Tuning a minibinder against the oxoglutarate dehydrogenase inhibitor

The target is the oxoglutarate dehydrogenase inhibitor from Actinomycetota, possibly just one domain of it. The site is made almost entirely of loops, which present a mix of charged, polar and hydrophobic side chains.

Target sequence: MSENSGNSGSLDPQVETTSVFRADLLKEMESSAGSDASATSADNLPAGAGLLVVKRGPNAGARFLLDQETTSAGRHPESDIFLDDVTVSRRHAEFRRTEDGGYEVVDVGSLNGTYVNREPRNSQVLTTGDEIQIGKFRLVFLASPNN

The starting design is a helical minibinder of 90 residues: SEDEELMNISDEEFRALLEKAIDEGDDDARKKLMKASRKRNMKINAAKLGASESLLPKIVKAVIAAQEDPNEPVDEDKFLEIAKAIIAAN

This is the structural model for those sequences.
């Protein structure tokens, strides 16, 4: 299930540094096509939207649009973001829209915790380039540039 | 042990230790604190299942012993199986 997320490409892995995450990370996560399409897609996000990109795994490069007040993430099949691995709790985390039109991630009682930039968090307001770990999944958050 | 002390400090103190390890680039301390964070979460989740406070260390120890790689996140289905079995036996 998790390996068949609907994006069939793999990412070219690259160890990330803090200062160059948005454009370079997306280019590394897309494919070896060498296109600015990922950065352009993030640049086309409407105000109040966000994007999560799976950084690590056999289905790296999968994308999840954040455009609701609350977007659930978990192993439960009814999760908005379905992460099919036993290290993900059925109800693991939620991405909630903030008053500024951004997003925060909120851990909703997961077994393994939710990590933002390698630090466990109960909740964290997200900025572009933040890496969220949910179980074995690593996701990168991109805010809409039009906020 | 050092791990037992990490189970007994407050969430605020734990977070401060983790932030310090990250800020100083102390990867060994960070890894230890991430492992401790998982154990703290196991205790919380076992308590939600109805485990008494005296059973929490037993459940955590059993789950860790069942892990193939203790540095990886815990299999939630295996955690539930072990925790429920220990609760039922006690």
């Amino acid at each position: 299930m998790s390996e068949n997320s609907g994006n069939s490409g793999s990412l070219d892995p690259q160890v990330e540094t803090t200062s160059v995450f948005r454009a370079d990370l997306l280019k590394e996560m897309e494919s070896s096509a060498g296109s600015d399409a990922s950065a352009t897609s993030a640049d086309n996000l409407p105000a109040g939207a966000g994007l999560l990109v799976v950084k690590r795994g056999p289905n790296a490069g999968a994308r999840f649009l954040l455009d609701q007040e609350t977007t659930s993430a978990g192993r439960h099949p009814e999760s908005d973001i379905f992460l099919d691995d036993v290290t993900v709790s059925r109800r693991h985390a939620e991405f909630r829209r903030t008053e500024d039109g951004g997003y925060e991630v909120v851990d909703v009682g997961s077994l393994n915790g939710t990590y933002v930039n390698r630090e466990p968090r109960n909740s964290q307001v997200l900025t572009t380039g933040d890496e969220i770990q949910i179980g074995k999944f690593r996701l990168v958050f991109l805010a809409s540039p039009n906020n | 042990s050092e791990d037992e002390e990490l189970m007994n400090i407050s969430d605020e103190e734990f977070r401060a230790l983790l932030e310090k390890a990250i800020d100083e680039g102390d990867d060994d301390a960070r890894k230890k604190l991430m492992k401790a964070s998982r154990k703290r979460n196991m205790k919380i989740n076992a308590a939600k299942l109805g485990a008494s406070e005296s059973l929490l260390p037993k459940i955590v120890k059993a789950v860790i012993a069942a892990q193939e790689d203790p540095n990886e996140p815990v299999d939630e289905d295996k955690f539930l199986e072990i925790a429920k079995a220990i609760i039922a036996a006690n």

All structures and binding effects here are computed, not measured. Each variant is made from and compared with the best design so far, called the reference, and its edits carry forward only if it becomes the new reference.

With the binder's aspartate 77 changed to glutamate, binding is predicted to be reduced. Asp77, in helix 5, forms a salt bridge with the target's Arg75. Glutamate keeps the charge but adds a carbon, so reach may matter, though the variant cannot be placed reliably enough to tell.

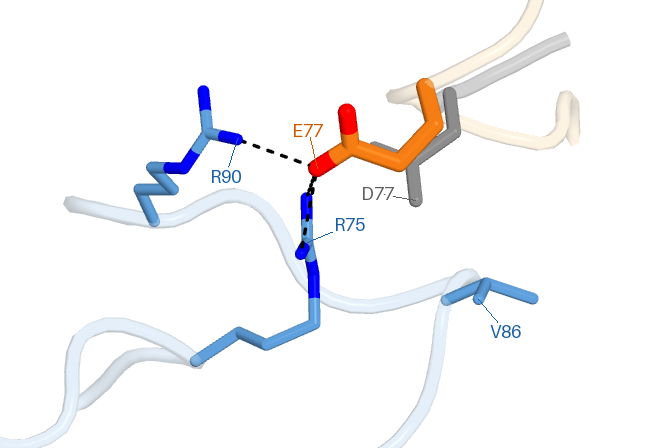
Aspartate 77 to glutamate near the target's Arg75, Val86 and Arg90, with the old side chain gray, the new one orange and target residues blue. Only one of the repeated predictions is pictured each time, with dashes for its possible hydrogen bonds; a bond that most other predictions lack is treated as absent in the text.

If I had to sum up the prediction for phenylalanine 79 to leucine in a word, it'd be worse. Phe79, also in helix 5, rests against the target's Leu111. The smaller leucine may cover that hydrophobic side chain less well, but its position is uncertain.

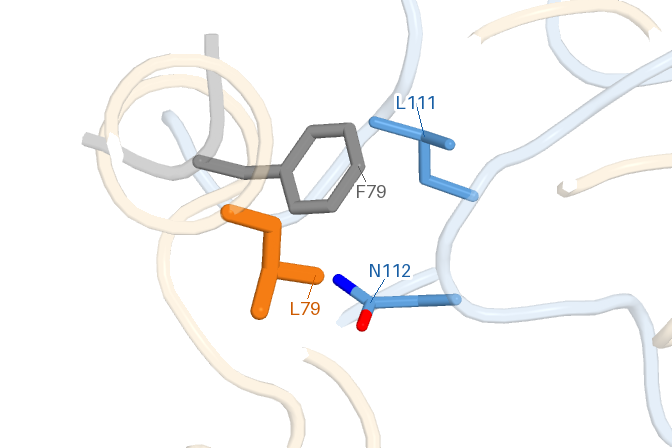
Phenylalanine 79 to leucine, beside the target's Leu111 and Asn112.

Assessed with proline 73 changed to lysine, the binder is predicted to fall far short of the reference. Pro73 sits in a loop against the target's Thr87, Asn112 and Gly135. The variant has no dependable bound structure, but a flexible, charged side chain plausibly suits this patch less than a nonpolar ring.

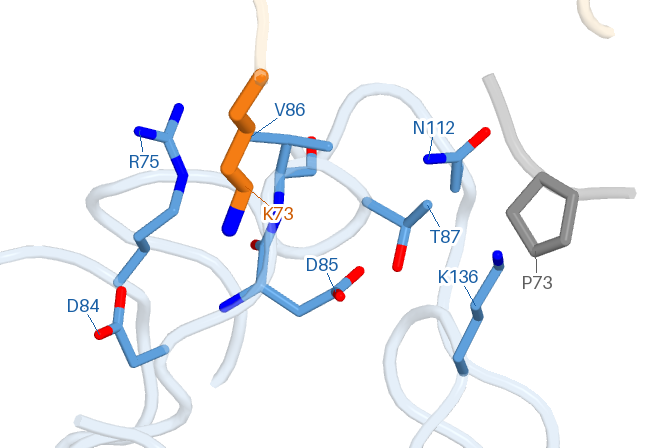
Proline 73 to lysine, laid onto the earlier design's pose near the target's Thr87, Asn112 and Lys136.

The glutamate 76 to arginine variant is expected to bind far less tightly than the reference. From helix 5, Glu76 makes a salt bridge with the target's Arg75, hydrogen bonds to the backbone of Val86 and Arg90, and touches Ser89 and Leu111. Arginine's placement is unresolved, but a positive charge would probably be repelled by Arg75.

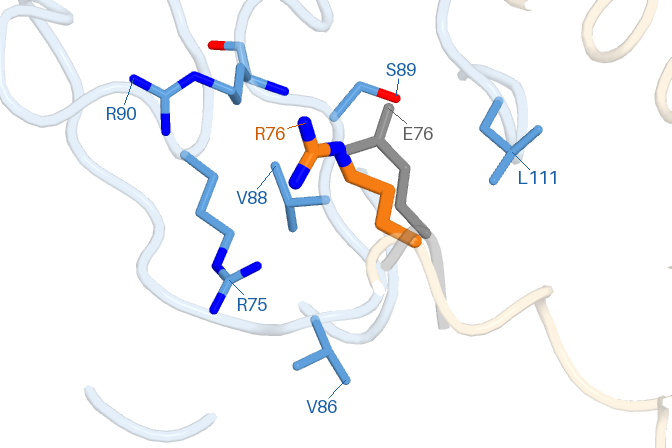
Glutamate 76 to arginine, among the target's Arg75, Val86, Ser89 and Arg90.

The arginine 30 to lysine variant gains predicted affinity. Arg30, in helix 3, only grazes the target's Arg118, whereas Lys30 forms a salt bridge with the target's Glu119. Pairing with an opposite charge likely explains the gain, and this variant becomes the reference.

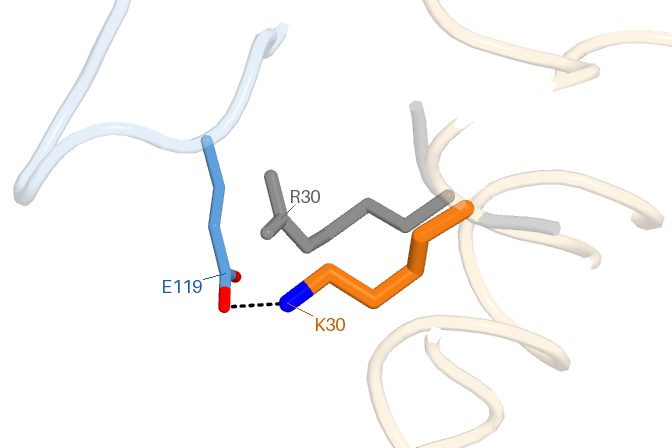
Arginine 30 to lysine beside the target's Glu119, with the old binder laid onto the new pose.

With glutamate 76 changed to valine, modelled binding is reduced. Valine keeps the backbone hydrogen bond to the target's Val86 and lies against Val86, Thr87 and Leu111, but cannot pair with Arg75. Elsewhere, the binder's Lys30 loses its salt bridge, while its Asn41 gains a hydrogen bond to the Leu111 backbone. The lost charge pairs seem to outweigh the additions.

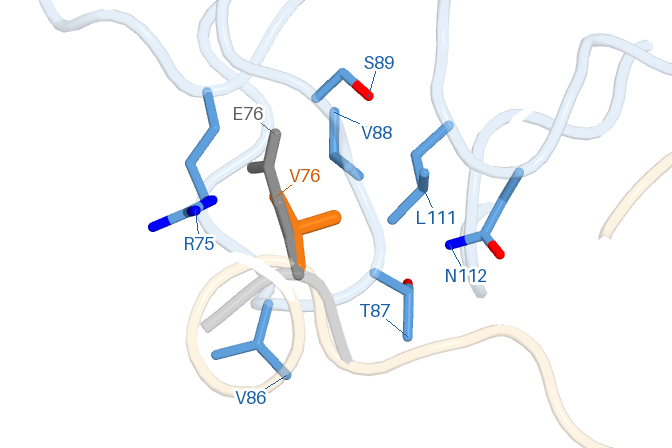
Glutamate 76 to valine, with the target's Arg75, Val86, Thr87 and Leu111.

For proline 73 to leucine, the prediction in a word is better. In the current reference, proline touches the target's Thr87 and Asn112. Leucine keeps both and also reaches Gly135 and Lys136, suggesting that a longer nonpolar side chain fills this patch more fully. Leu73 carries forward.

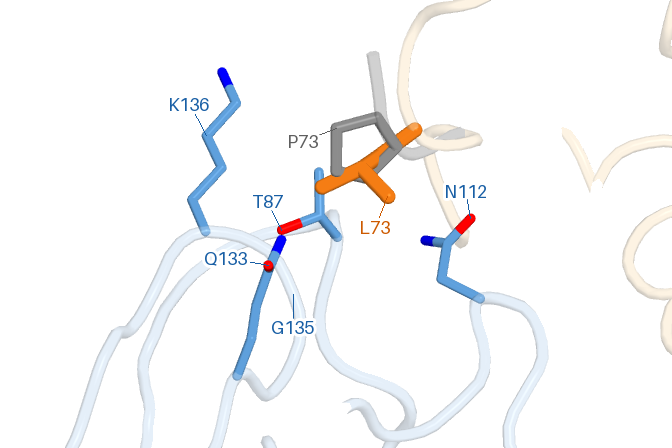
Proline 73 to leucine, with the target's Thr87, Asn112, Gly135 and Lys136.

Assessed with arginine 38 changed to isoleucine, the binder is predicted to outperform the reference. Arg38, in helix 3, only brushes the target's Leu111. Ile38 settles against the target's Asn112, and the binder's Asn41 gains a hydrogen bond to the Leu111 backbone. A compact side chain may let the helix seat better on this loop, and the edit stays.

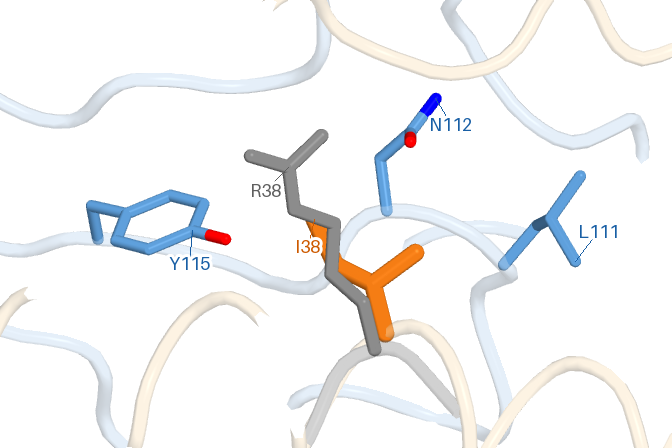
Arginine 38 to isoleucine, near the target's Leu111, Asn112 and Tyr115.

The variant combining lysine 30 to tyrosine with asparagine 45 to glutamine is expected to bind less tightly than the reference. Tyr30 trades the salt bridge with the target's Glu119 for contact with Arg118 and a hydrogen bond to its backbone. Further along helix 3, Asn45 skims the target's Gly109, Ser110 and Leu111, while Gln45 meets Gly109 and bonds to its backbone. The binder's Glu76 also gains a hydrogen bond to the target's Ser89. These contacts don't readily explain the drop.

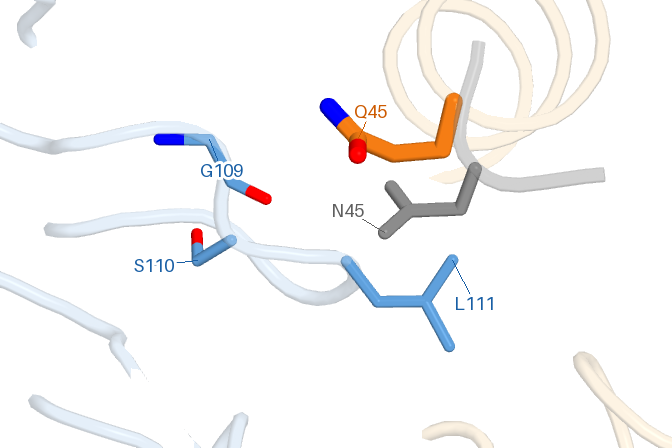
Asparagine 45 to glutamine, beside the target's Gly109, Ser110 and Leu111.

The variant pairing lysine 30 to tyrosine with serine 37 to valine gains computed affinity. Tyr30 makes the same trade as before. Ser37, in helix 3, has no lasting contact, but Val37 leans on the target's Pro120, a good nonpolar match. In the binder's helix 2, Phe14 now meets Pro120 too, Ile22 leaves the target's Glu119, and Arg15 pairs with Glu119 while lying near the like-charged Arg121. Better coverage of Pro120 may help, but neither edit is tested alone. Both enter the reference.

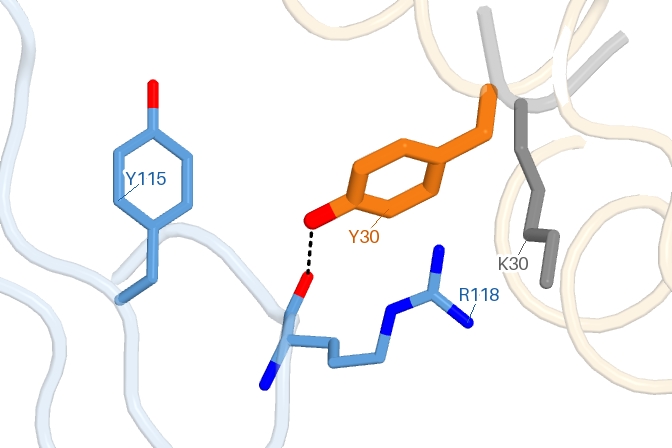
Lysine 30 to tyrosine near the target's Tyr115 and Arg118, with the old binder laid onto the new pose.

With methionine 42 changed to isoleucine and phenylalanine 79 to leucine, predicted binding is sharply reduced. These positions, in helices 3 and 5, touch the target's Leu111 both before and after, so no vanished contact explains the loss. The exact shape of the packing may matter, which would fit the earlier result for Leu79 alone.

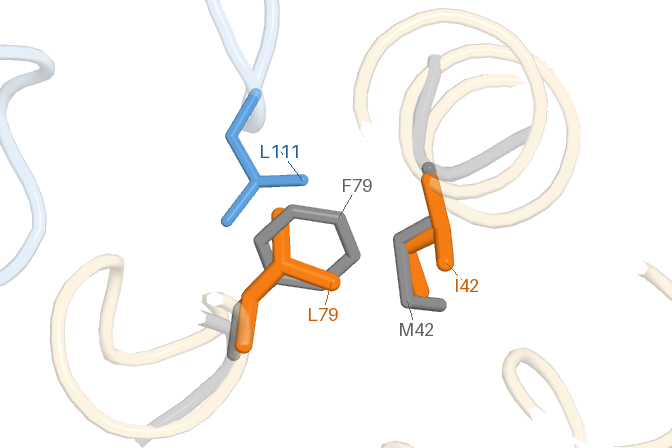
Methionine 42 to isoleucine and phenylalanine 79 to leucine, around the target's Leu111.

If I had to sum up leucine 73 to histidine, the prediction would be much worse. Leu73 spans the target's Thr87, Asn112, Gly135 and Lys136, while the variant yields no trustworthy bound arrangement. As with lysine, a polar side chain seems poorly suited here.

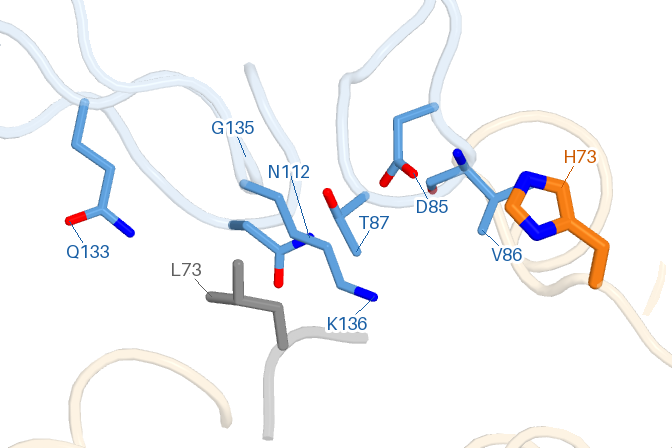
Leucine 73 to histidine, laid onto the earlier design's pose near the target's Thr87, Asn112, Gly135 and Lys136.

Assessed with leucine 73 changed to phenylalanine, the binder is predicted to perform much like the reference. The ring keeps the target's Thr87, Asn112 and Gly135, adds Tyr115 and Gln133, and gives up Lys136. The binder's Phe14 also loses touch with the target's Pro120. The patch apparently accepts a larger hydrophobic group without rewarding it, and Leu73 stays.

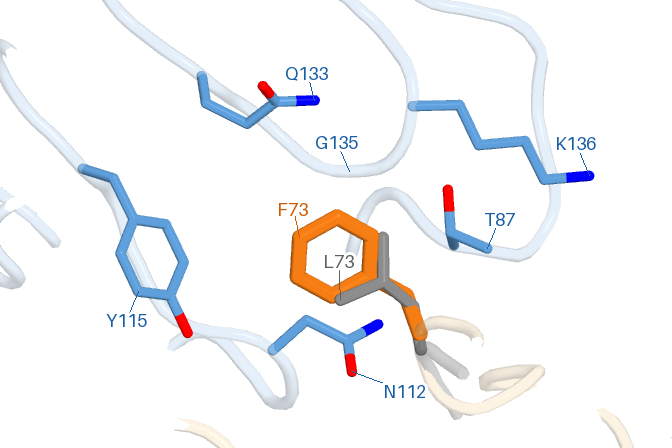
Leucine 73 to phenylalanine, with the target's Thr87, Asn112, Tyr115, Gln133 and Gly135.

The variant combining glutamate 19 to tyrosine with glutamate 76 to valine is expected to bind about as tightly as the reference. Glu19, in helix 2, has no stable contact, whereas Tyr19 touches and hydrogen bonds to the target's Glu119. Val76 loses the links to the target's Arg75 and Arg90, keeps the Val86 backbone bond and adds packing against Val86 and Thr87. Since valine alone hurts an earlier reference, Tyr19 may be offsetting a cost. Neither edit is kept.

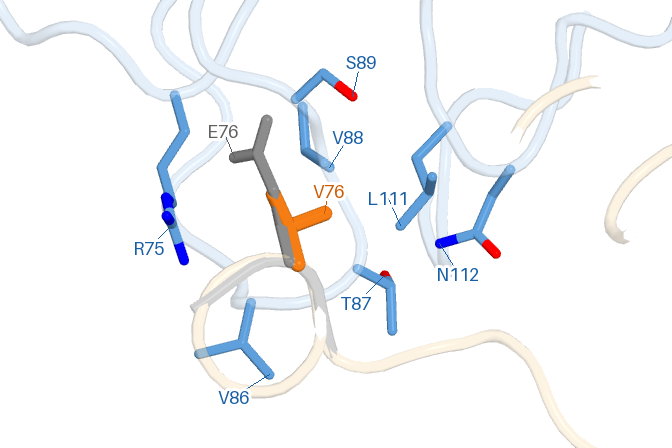
Glutamate 76 to valine, among the target's Arg75, Val86, Thr87, Ser89 and Leu111.

The variant with glutamate 76 to lysine and aspartate 77 to glutamate loses a great deal of predicted affinity. Both original acids pair with the target's Arg75, and neither replacement can be located with confidence. Charge reversal at 76 is a likely culprit, though Glu77 is also unfavorable alone.

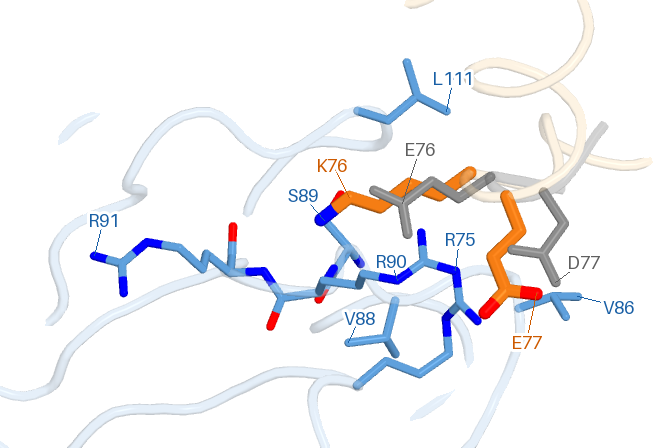
Glutamate 76 to lysine and aspartate 77 to glutamate, laid onto the earlier design's pose near the target's Arg75, Val86 and Arg90.

With tyrosine 30 changed to phenylalanine and aspartate 75 to glutamate, computed binding is reduced. Phe30 still lies against the target's Arg118 but, lacking the hydroxyl, makes no hydrogen bond to its backbone. Loop position 75 touches the target's Val86 with either acid, and the binder's Phe14 loses its Pro120 contact. The missing hydrogen bond is a plausible cause, though the two edits cannot be separated.

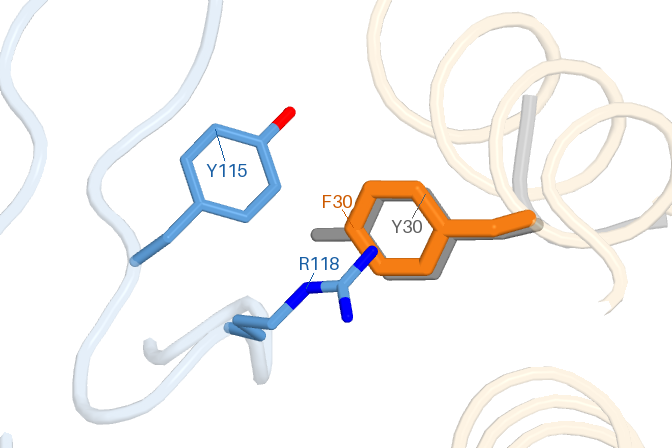
Tyrosine 30 to phenylalanine, beside the target's Tyr115 and Arg118.

The best design overall carries arginine 30 to tyrosine, serine 37 to valine, arginine 38 to isoleucine and proline 73 to leucine. It is predicted to bind far better than the start, and its interface is modelled with confidence.

Final sequence: SEDEELMNISDEEFRALLEKAIDEGDDDAYKKLMKAVIKRNMKINAAKLGASESLLPKIVKAVIAAQEDPNELVDEDKFLEIAKAIIAAN

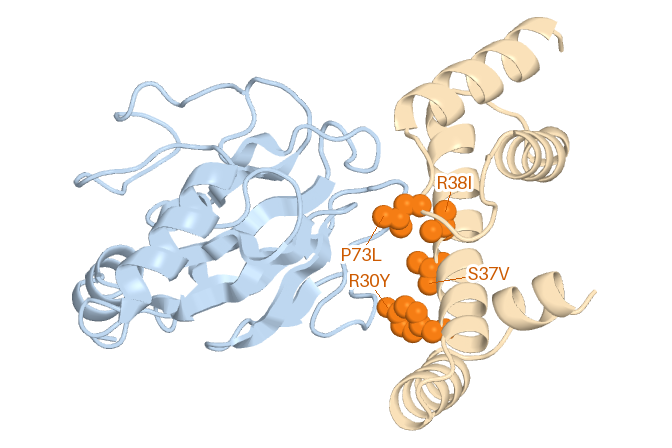
The whole final complex, with the target pale blue, the binder pale orange and side chains that differ from the start as orange spheres.

The predictions favor a binder that meets the target's Arg75 with two acids, Glu76 and Asp77. Around the target's Leu111, they favor keeping hydrophobic Met42 and Phe79, with Asn41 and Asn45 bonding to the nearby target backbone and compact Ile38 against Asn112. Binder position 73 does best with a sizeable nonpolar side chain, leucine or phenylalanine. Across the site, the favored pair is Tyr30, bonding to the backbone of the target's Arg118, and Val37, covering its Pro120.

They disfavor a positive charge at 76, lysine or histidine at 73, and valine at 76 on its own. Even conservative edits, such as glutamate at 77 or leucine at 79, lower predicted binding, so this target appears to care about length and shape as well as chemical class.